Student: The target is the photosystem II protein PsbQ from Gloeobacterales: MRLPEALNREMFALMDRQLAVIDDATATEQALLDRYGENRQTLPNLTDLVAVREEGRENYRRLSNLLLTISGTLPEYATDAVRKLRQTAVFTGERIKTALFTVEEVKRNWRMP

The starting minibinder, our first template, is: MRREYEAKARQESPREAFLRFLRRYFRFVRSENPDAELTPEVIEEAMRLFNGMLDVDAFFGLR

The two are predicted to dock like this:
């Protein structure tokens, strides 16, 4: 089944945002290591950035799997799958906000651009 | 190359993972509402967000 056009655009926009967050977290982790190293002061933030990256990979996988499942779902059964997609989008959006704040917090803590 | 902190994060128990998420979530909540307290309601919302991903997996894997 094909999704409504607006919902389809929203899903791919979320997936794109998720990839951007993963990249931002990875770049920030590398910058923190390069500039300050791994020590008692940096370790909490390095760990948080790993969590952001792994969480983002999970979110991306779930969204892509939902989209593939819906494509292969008969219209009769699609209502539940679409409802789950919308719920997943809401959760993903909220997790992205938390993840972005975490990355920005690390940047502020270490005075990074 | 995998660093020690990365390997340790990958081995976290579900409880450890939740507590780490809760700490990040609460700091985010306070960024939007500086007066926010770590109430049972905040913890419950964090649990809903954390556990909601598991419900999606069950939908794909079992039904």
């Amino acid at each position: 089944m094909r999704l409504p056009e607006a919902l389809n655009r929203e899903m791919f926009a979320l997936m794109d945002r998720q990839l951007a967050v993963i990249d931002d977290a990875t770049a920030t982790e590398q910058a923190l290591l390069d500039r300050y190293g791994e020590n008692r002061q940096t370790l909490p933030n390095l760990t948080d950035l790993v969590a952001v990256r792994e969480e983002g990979r999970e979110n991306y996988r779930r969204l892509s799997n939902l989209l593939l499942t819906i494509s292969g779902t008969l219209p009769e059964y699609a209502t539940d799958a679409v409802r789950k997609l919308r719920q997943t989008a809401v959760f993903t959006g909220e997790r992205i906000k938390t993840a972005l704040f975490t990355v920005e917090e690390v940047k502020r803590n270490w005075r990074m651009p | 190359m995998r660093r020690e902190y990365e390997a340790k994060a990958r081995q976290e128990s579900p409880r450890e993972a939740f507590l780490r998420f809760l700490r990040r979530y609460f700091r985010f909540v306070r960024s939007e509402n500086p007066d926010a307290e770590l109430t049972p309601e905040v913890i419950e919302e964090a649990m809903r967000l954390f556990n909601g991903m598991l419900d999606v997996d069950a939908f794909f894997g079992l039904r």

Tutor: Every structure and outcome here is computed by a model, not measured in an assay.

Student: What would you expect the first trial's binder swaps, E6L, R10A, R27F and M53I, to do to binding?

Tutor: Probably weaken it greatly. The first three remove salt bridges to target R53, E54, D48 and E105, while isoleucine branches where methionine lay against target R62, F91 and R95. No reliable pose emerges, so lost charge pairing is only a plausible cause.

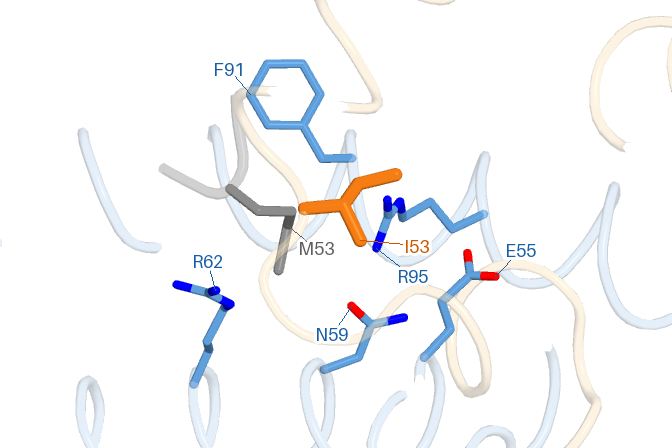
M53I near target R62, F91 and R95, overlaid on the template's pose, with old side chains gray, new ones orange and target residues blue. Dashes in these pictures mark polar contacts in a single prediction; a bond that most other predictions lack is treated as absent in the text.

Student: Would Y5I, E6R and F28R leave binding unaffected?

Tutor: No, predicted binding drops sharply, and the placement becomes uncertain. Isoleucine cannot make Y5's hydrogen bond to target E29. The arginines bring positive charge where E6 paired with target R53 and F28 touched target K97, possibly causing repulsion.

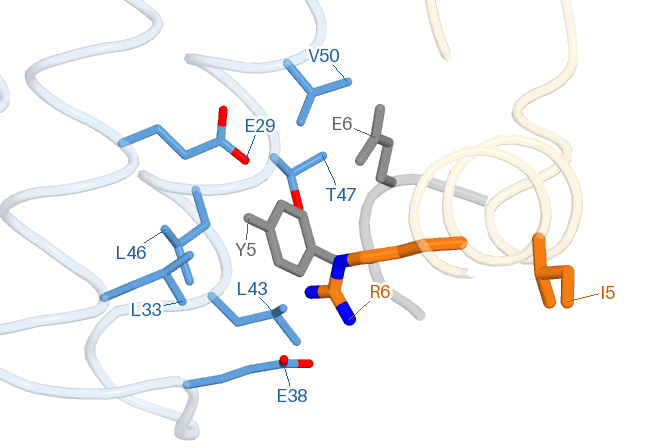
Y5I and E6R overlaid on the template's pose, with target E29, E38 and V50.

Student: How do Y5N, R20Y, R24T and G52V alter the interaction?

Tutor: Its predicted strength is about the same, though the binder shifts. N5 lets go of the target, and salt bridges from binder positions 6, 20 and 24 disappear. Perhaps in compensation, Y20 meets target A51, T24 hydrogen-bonds to target R95, V52 touches target Q87, and binder R3 pairs with target E29. The template stays.

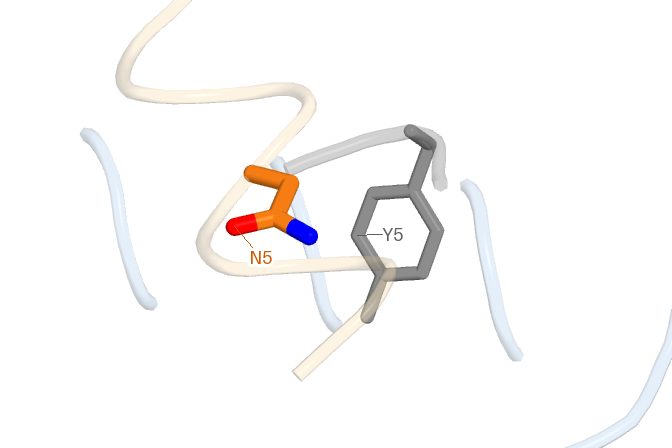
Y5N, with the old binder overlaid on the new pose.

Student: Do F21Y, R23H, R24F and M53D hurt or help?

Tutor: They hurt predicted binding badly, leaving no dependable pose. Binder R23 and R24 had paired with target D48 and E55, and aspartate puts a charge where methionine covered target F91. Either change could be costly.

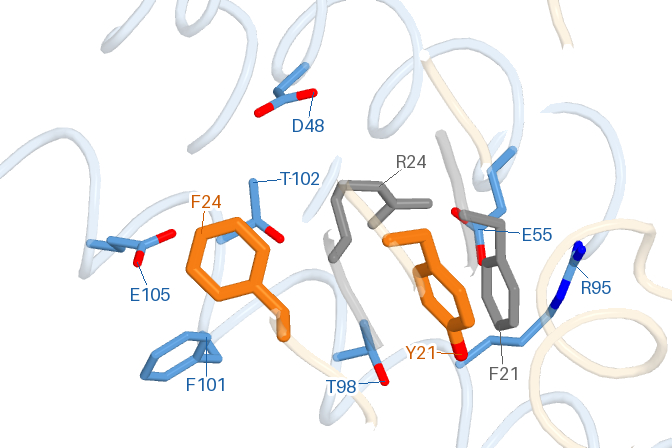
R24F and F21Y overlaid on the template's pose, with target D48, E55 and R95.

Student: What do you expect from E6I, R27K, D57W and F60M?

Tutor: Probably much weaker binding. K27 stays positive, but binder positions 6 and 57 lose the acids that paired with target R53 and R62, and position 60 loses its ring against target L66 and T69. Without a trustworthy pose, I cannot apportion the loss.

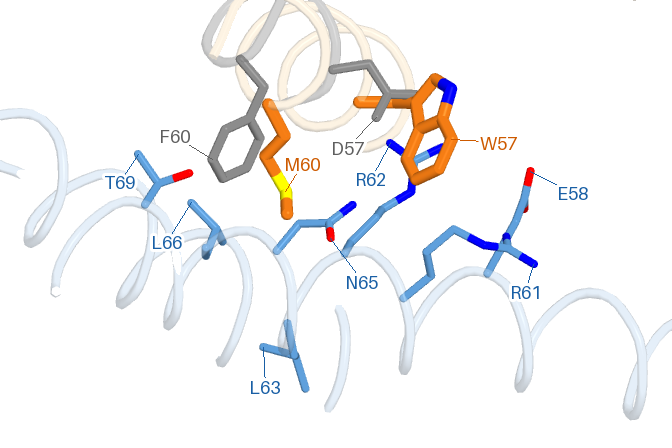
D57W and F60M overlaid on the template's pose, with target R62, L66 and T69.

Student: Is binding indifferent to Y5M, R10Y, F50L and F59L?

Tutor: No, it is predicted to fall steeply, with no clear placement. Binder R10 gives up its bridge to target E54, and three aromatic rings go. F50 only grazed target R95, so it might matter more to the binder's own fold.

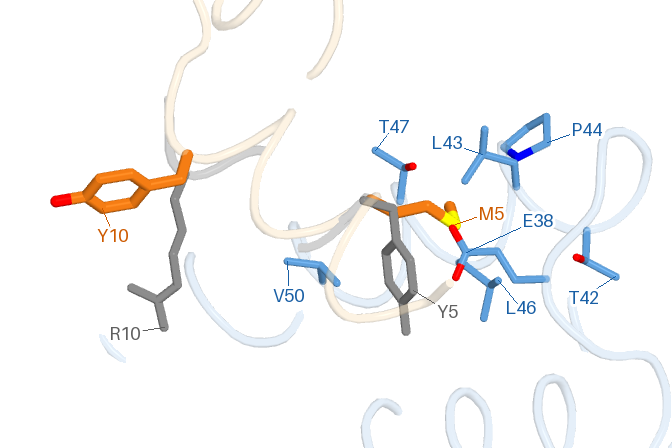
Y5M and R10Y overlaid on the template's pose, with target L43, L46 and V50.

Student: Describe the effect of E6D, L49W and F50V.

Tutor: The modelled interaction is greatly diminished, and the pose is unreliable. Aspartate keeps E6's charge but has less reach toward target R53. Tryptophan may crowd target F91 and E94, where leucine sat, and valine shrinks binder position 50.

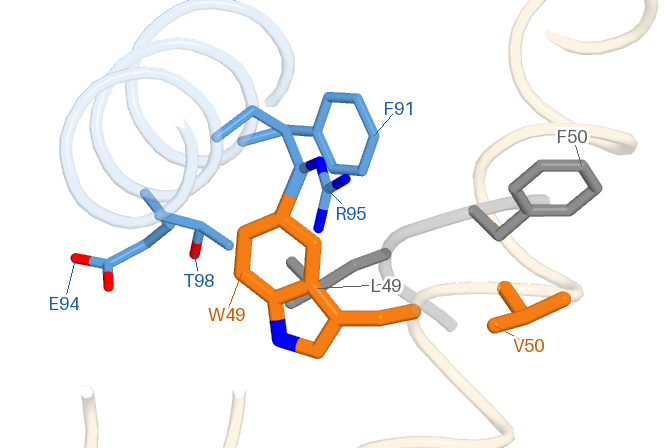
L49W and F50V, with target F91, E94 and R95.

Student: Are E12A, F28R and M53F a help or a hindrance?

Tutor: A large predicted hindrance, with no convincing pose. Binder E12, in a loop, had no lasting target contact. F28 gives up its aromatic contact with target F101, and a rigid ring at 53 may fit poorly between target R62 and F91.

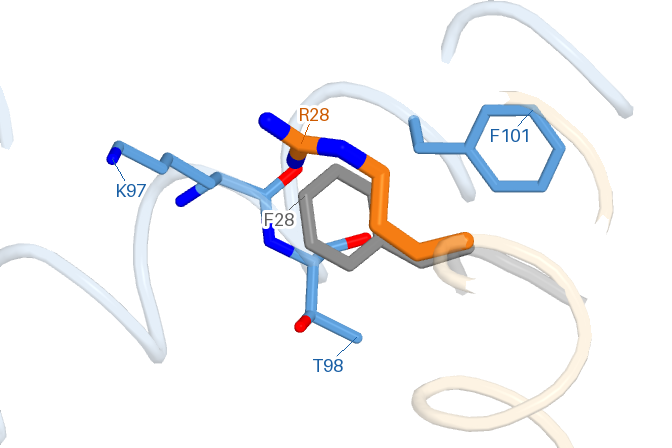
F28R overlaid on the template's pose, with target K97, T98 and F101.

Student: What should F21Y, Y25Q and M53L do to binding?

Tutor: Probably weaken it a great deal. Binder F21 and Y25 only brushed the target, and leucine preserves the hydrophobic character at 53. No firm pose results, and the old contacts don't explain the loss.

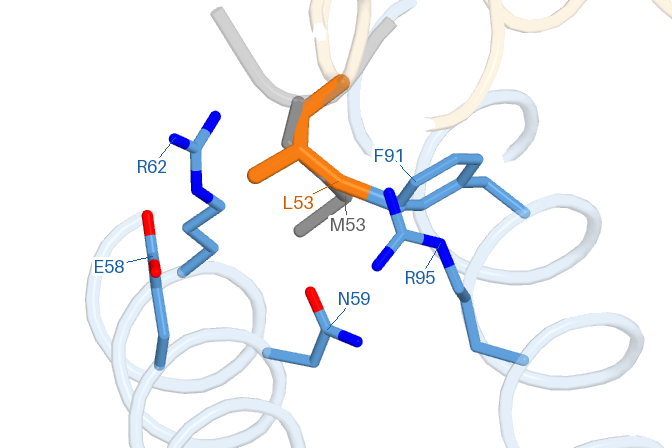
M53L, with target R62, F91 and R95.

Student: Is it true that R24L, S31G and G52V make no difference?

Tutor: No, predicted binding drops, though less severely, and the pose is doubtful. Leucine cannot replace R24's bridge to target E55. Glycine removes the side chain touching target F101 and may loosen the binder's second helix.

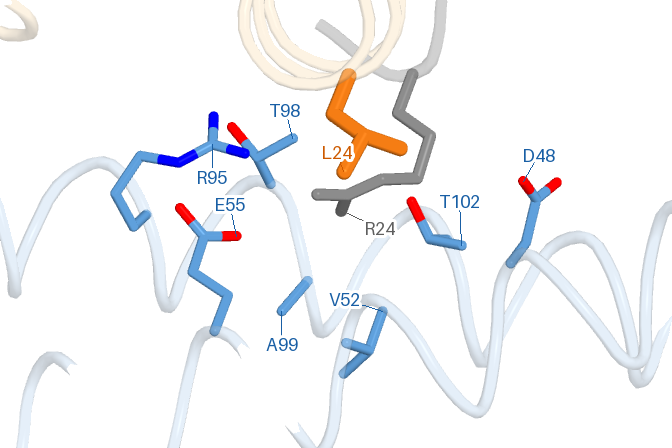
R24L, with target D48, E55 and T102.

Student: How do E6K, F21I and S31G change the interaction?

Tutor: It is greatly diminished in the prediction, with no settled placement. K6 reverses the charge facing target R53, I21 replaces a ring near target R95, and binder position 31 again loses its side chain. Any of them could contribute.

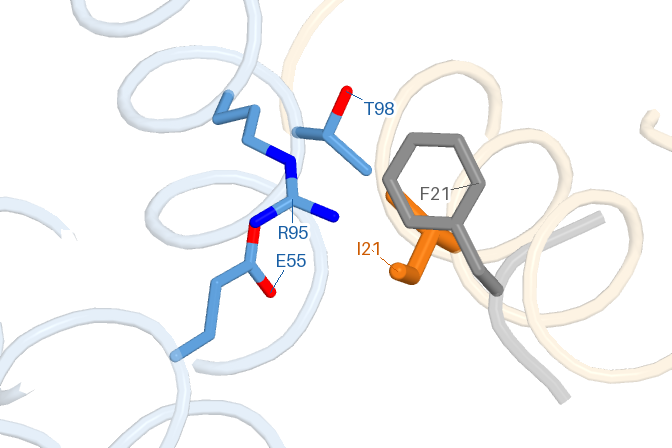
F21I overlaid on the template's pose, with target E55, R95 and T98.

Student: Say whether A9V, R24K and M53L hurt or help.

Tutor: They help predicted binding, and this becomes the template. Valine, larger than alanine, touches target A51 as well as V50. K24 retains the bridge to target E55. L53 stays against target R62 and F91, exchanging R95 for T88. M53L also appeared in a trial that fared badly, so its companions evidently matter.

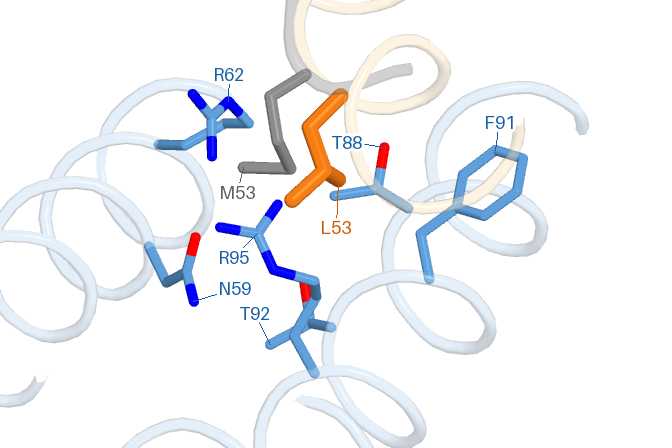
M53L, with target R62, T88 and F91.

Student: On that template, what do you expect of F21Y, F28H, P40E and F59E?

Tutor: Probably stronger binding, so all four carry forward. H28 keeps the old ring's contacts with target K97, T98 and F101 and adds a hydrogen bond to T98. E59 forms a salt bridge with target K84, which phenylalanine could only lean on. Y21 still touches target R95, and E40 makes no lasting contact. The added polar pairings may explain the gain.

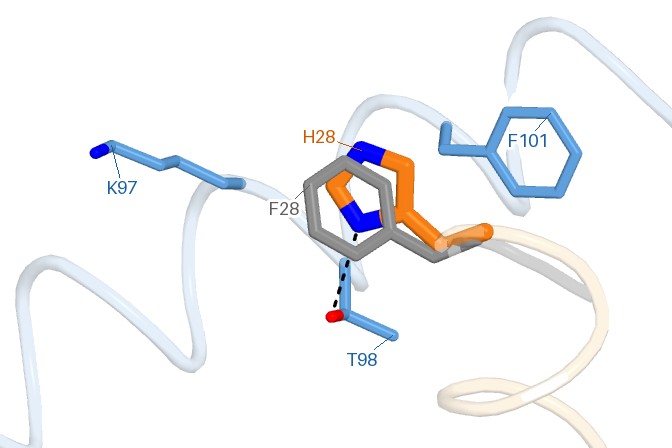
F28H, with target K97, T98 and F101.

Student: Would R10K, H28F and F60Y leave binding as it is?

Tutor: Yes, essentially unaffected in the prediction, and the template stays. K10 touches target E54 but loses the salt bridge, and F28 loses the hydrogen bond to target T98. Binder F60 had no stable contact in this template, whereas Y60 meets target L66, A81 and K84 and hydrogen-bonds to D80. Gains and losses may cancel.

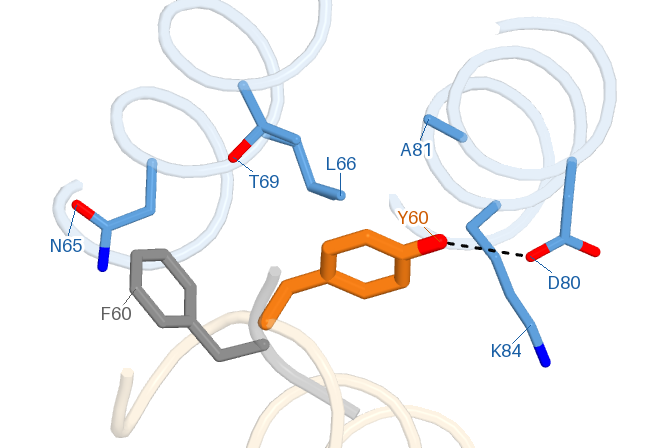
F60Y, with target L66, D80, A81 and K84.

Student: State how E6G and V9T alter the interaction.

Tutor: It is predicted to be much diminished, with no reliable pose. Glycine removes E6's bridge to target R53, and threonine adds a hydroxyl where valine lay against target T47, V50 and A51. Both form helices less readily than typical helical residues, so the binder's first helix might also suffer.

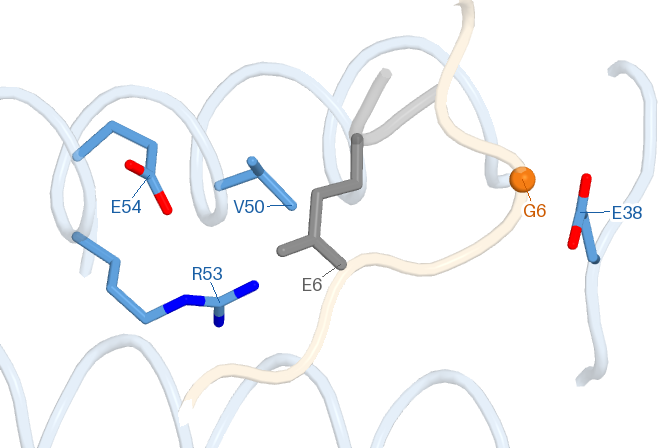
E6G overlaid on the template's pose, with target V50, R53 and E54.

Student: Do Y21L, F50M and L53F help or hurt?

Tutor: They hurt predicted binding heavily, and the placement is uncertain. Binder positions 21 and 50 lose their rings near target R95. Phenylalanine at 53 may be too bulky for leucine's place among target R62, T88 and F91, consistent with its earlier trial.

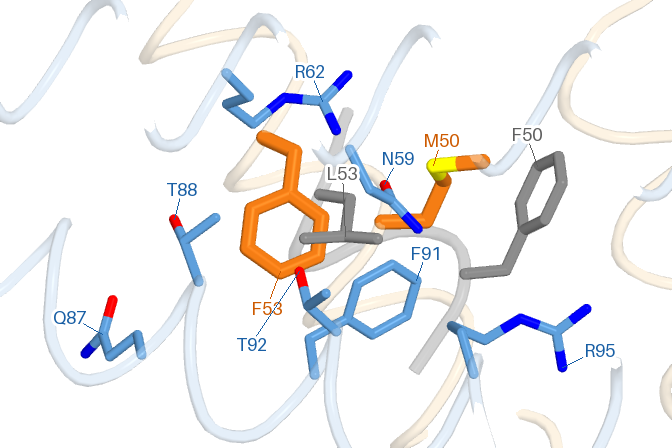
L53F and F50M, with target R62, F91 and R95.

Student: What would A17K, R48E and V56I do to binding?

Tutor: Probably strengthen it, and they join the template. K17 reaches target E58 for a salt bridge where alanine made no lasting contact. V56 touched only target R62, while the larger isoleucine also covers Q87, T88 and F91. Binder position 48 skims target F91 with either charge, so the other two seem likelier contributors.

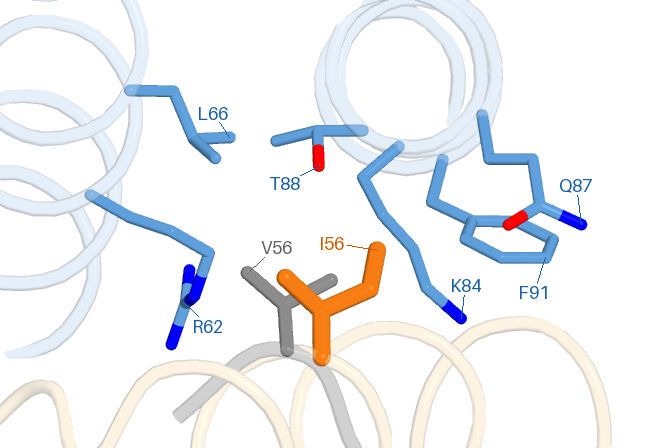
V56I, with target R62, Q87, T88 and F91.

Student: Is binding unchanged by L49I and N51Y?

Tutor: No, predicted binding rises, and both enter the template. I49 keeps leucine's contacts with target F91 and E94 and adds R95, while binder E48 settles against F91. Position 51 has no persistent target contact before or after. Closer packing may be responsible, even though binder H28 loses its hydrogen bond to target T98.

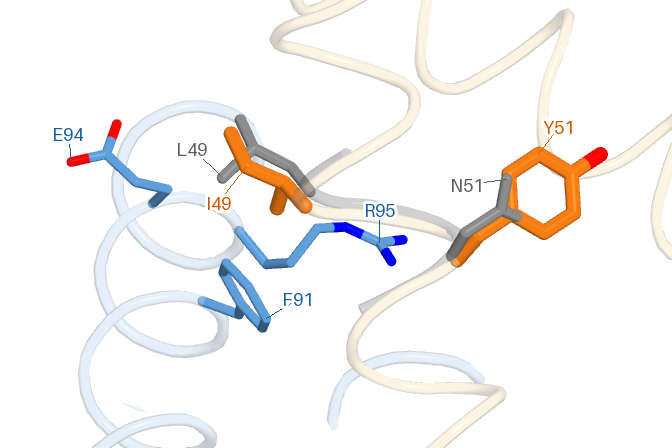
L49I and N51Y, with target F91, E94 and R95.

Student: How do H28R and E48R affect the interaction?

Tutor: Its predicted strength is about the same, so the template stays. R28 keeps histidine's contacts, pairs with target E94 and hydrogen-bonds to T98, but nearby target K97 may repel it. Arginine at 28 is therefore tolerated here, despite the earlier F28R trials. Binder position 48 touches target F91 either way.

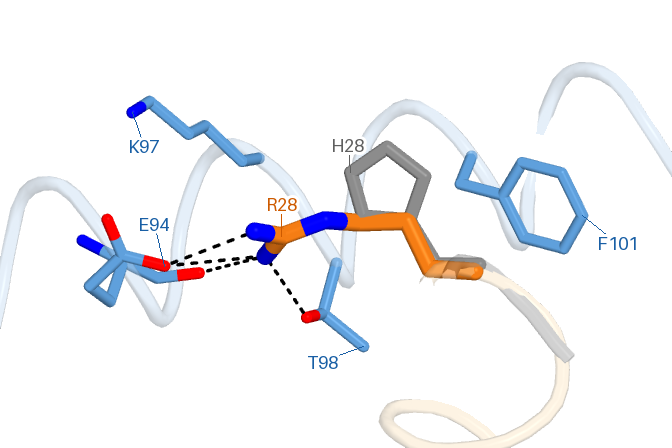
H28R, with target E94, K97, T98 and F101.

Student: Which design is best overall?

Tutor: The template completed by L49I and N51Y, with a confidently modelled interface and predicted binding far above the start: MRREYEAKVRQESPREKFLRYLRKYFRHVRSENPDAELTEEVIEEAMEIFYGLLDIDAEFGLR

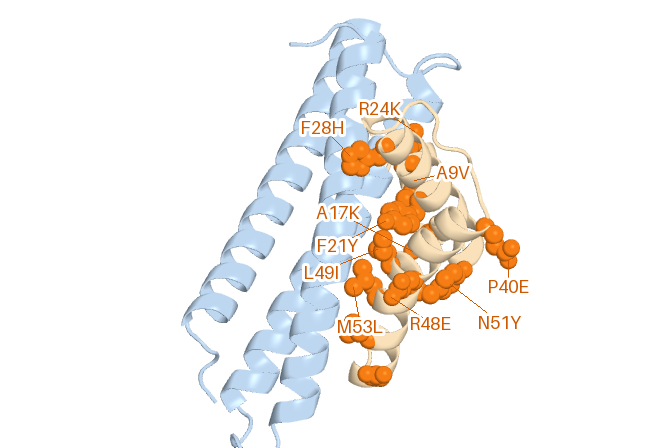
The final complex, with the target pale blue, the binder pale orange and side chains that differ from the start as orange spheres.

Student: What does this target want from a binder?

Tutor: The predictions favor medium-sized aliphatic side chains on the binder's third helix, with I49, L53 and I56 covering the target patch around R62, T88 and F91. On the first helix, V9 suits target V50 and A51. Y5 lies beside it on target L43, L46 and V50, though a shifted pose manages without it. Binder position 28 meets target F101 and accepts a ring or, in some settings, arginine.

Around that packing, they favor complementary charges. Binder R10, K17, R20, K24 and R27 face target E54, E58, D48 and E105, while binder E6, D57 and E59 pair with target R53, R62 and K84.

They disfavor variants that replace binder E6 or F50, or that put glycine at 31, tryptophan at 49, or phenylalanine, isoleucine or aspartate at 53. No swap was tried alone, so these preferences are inferred from combinations.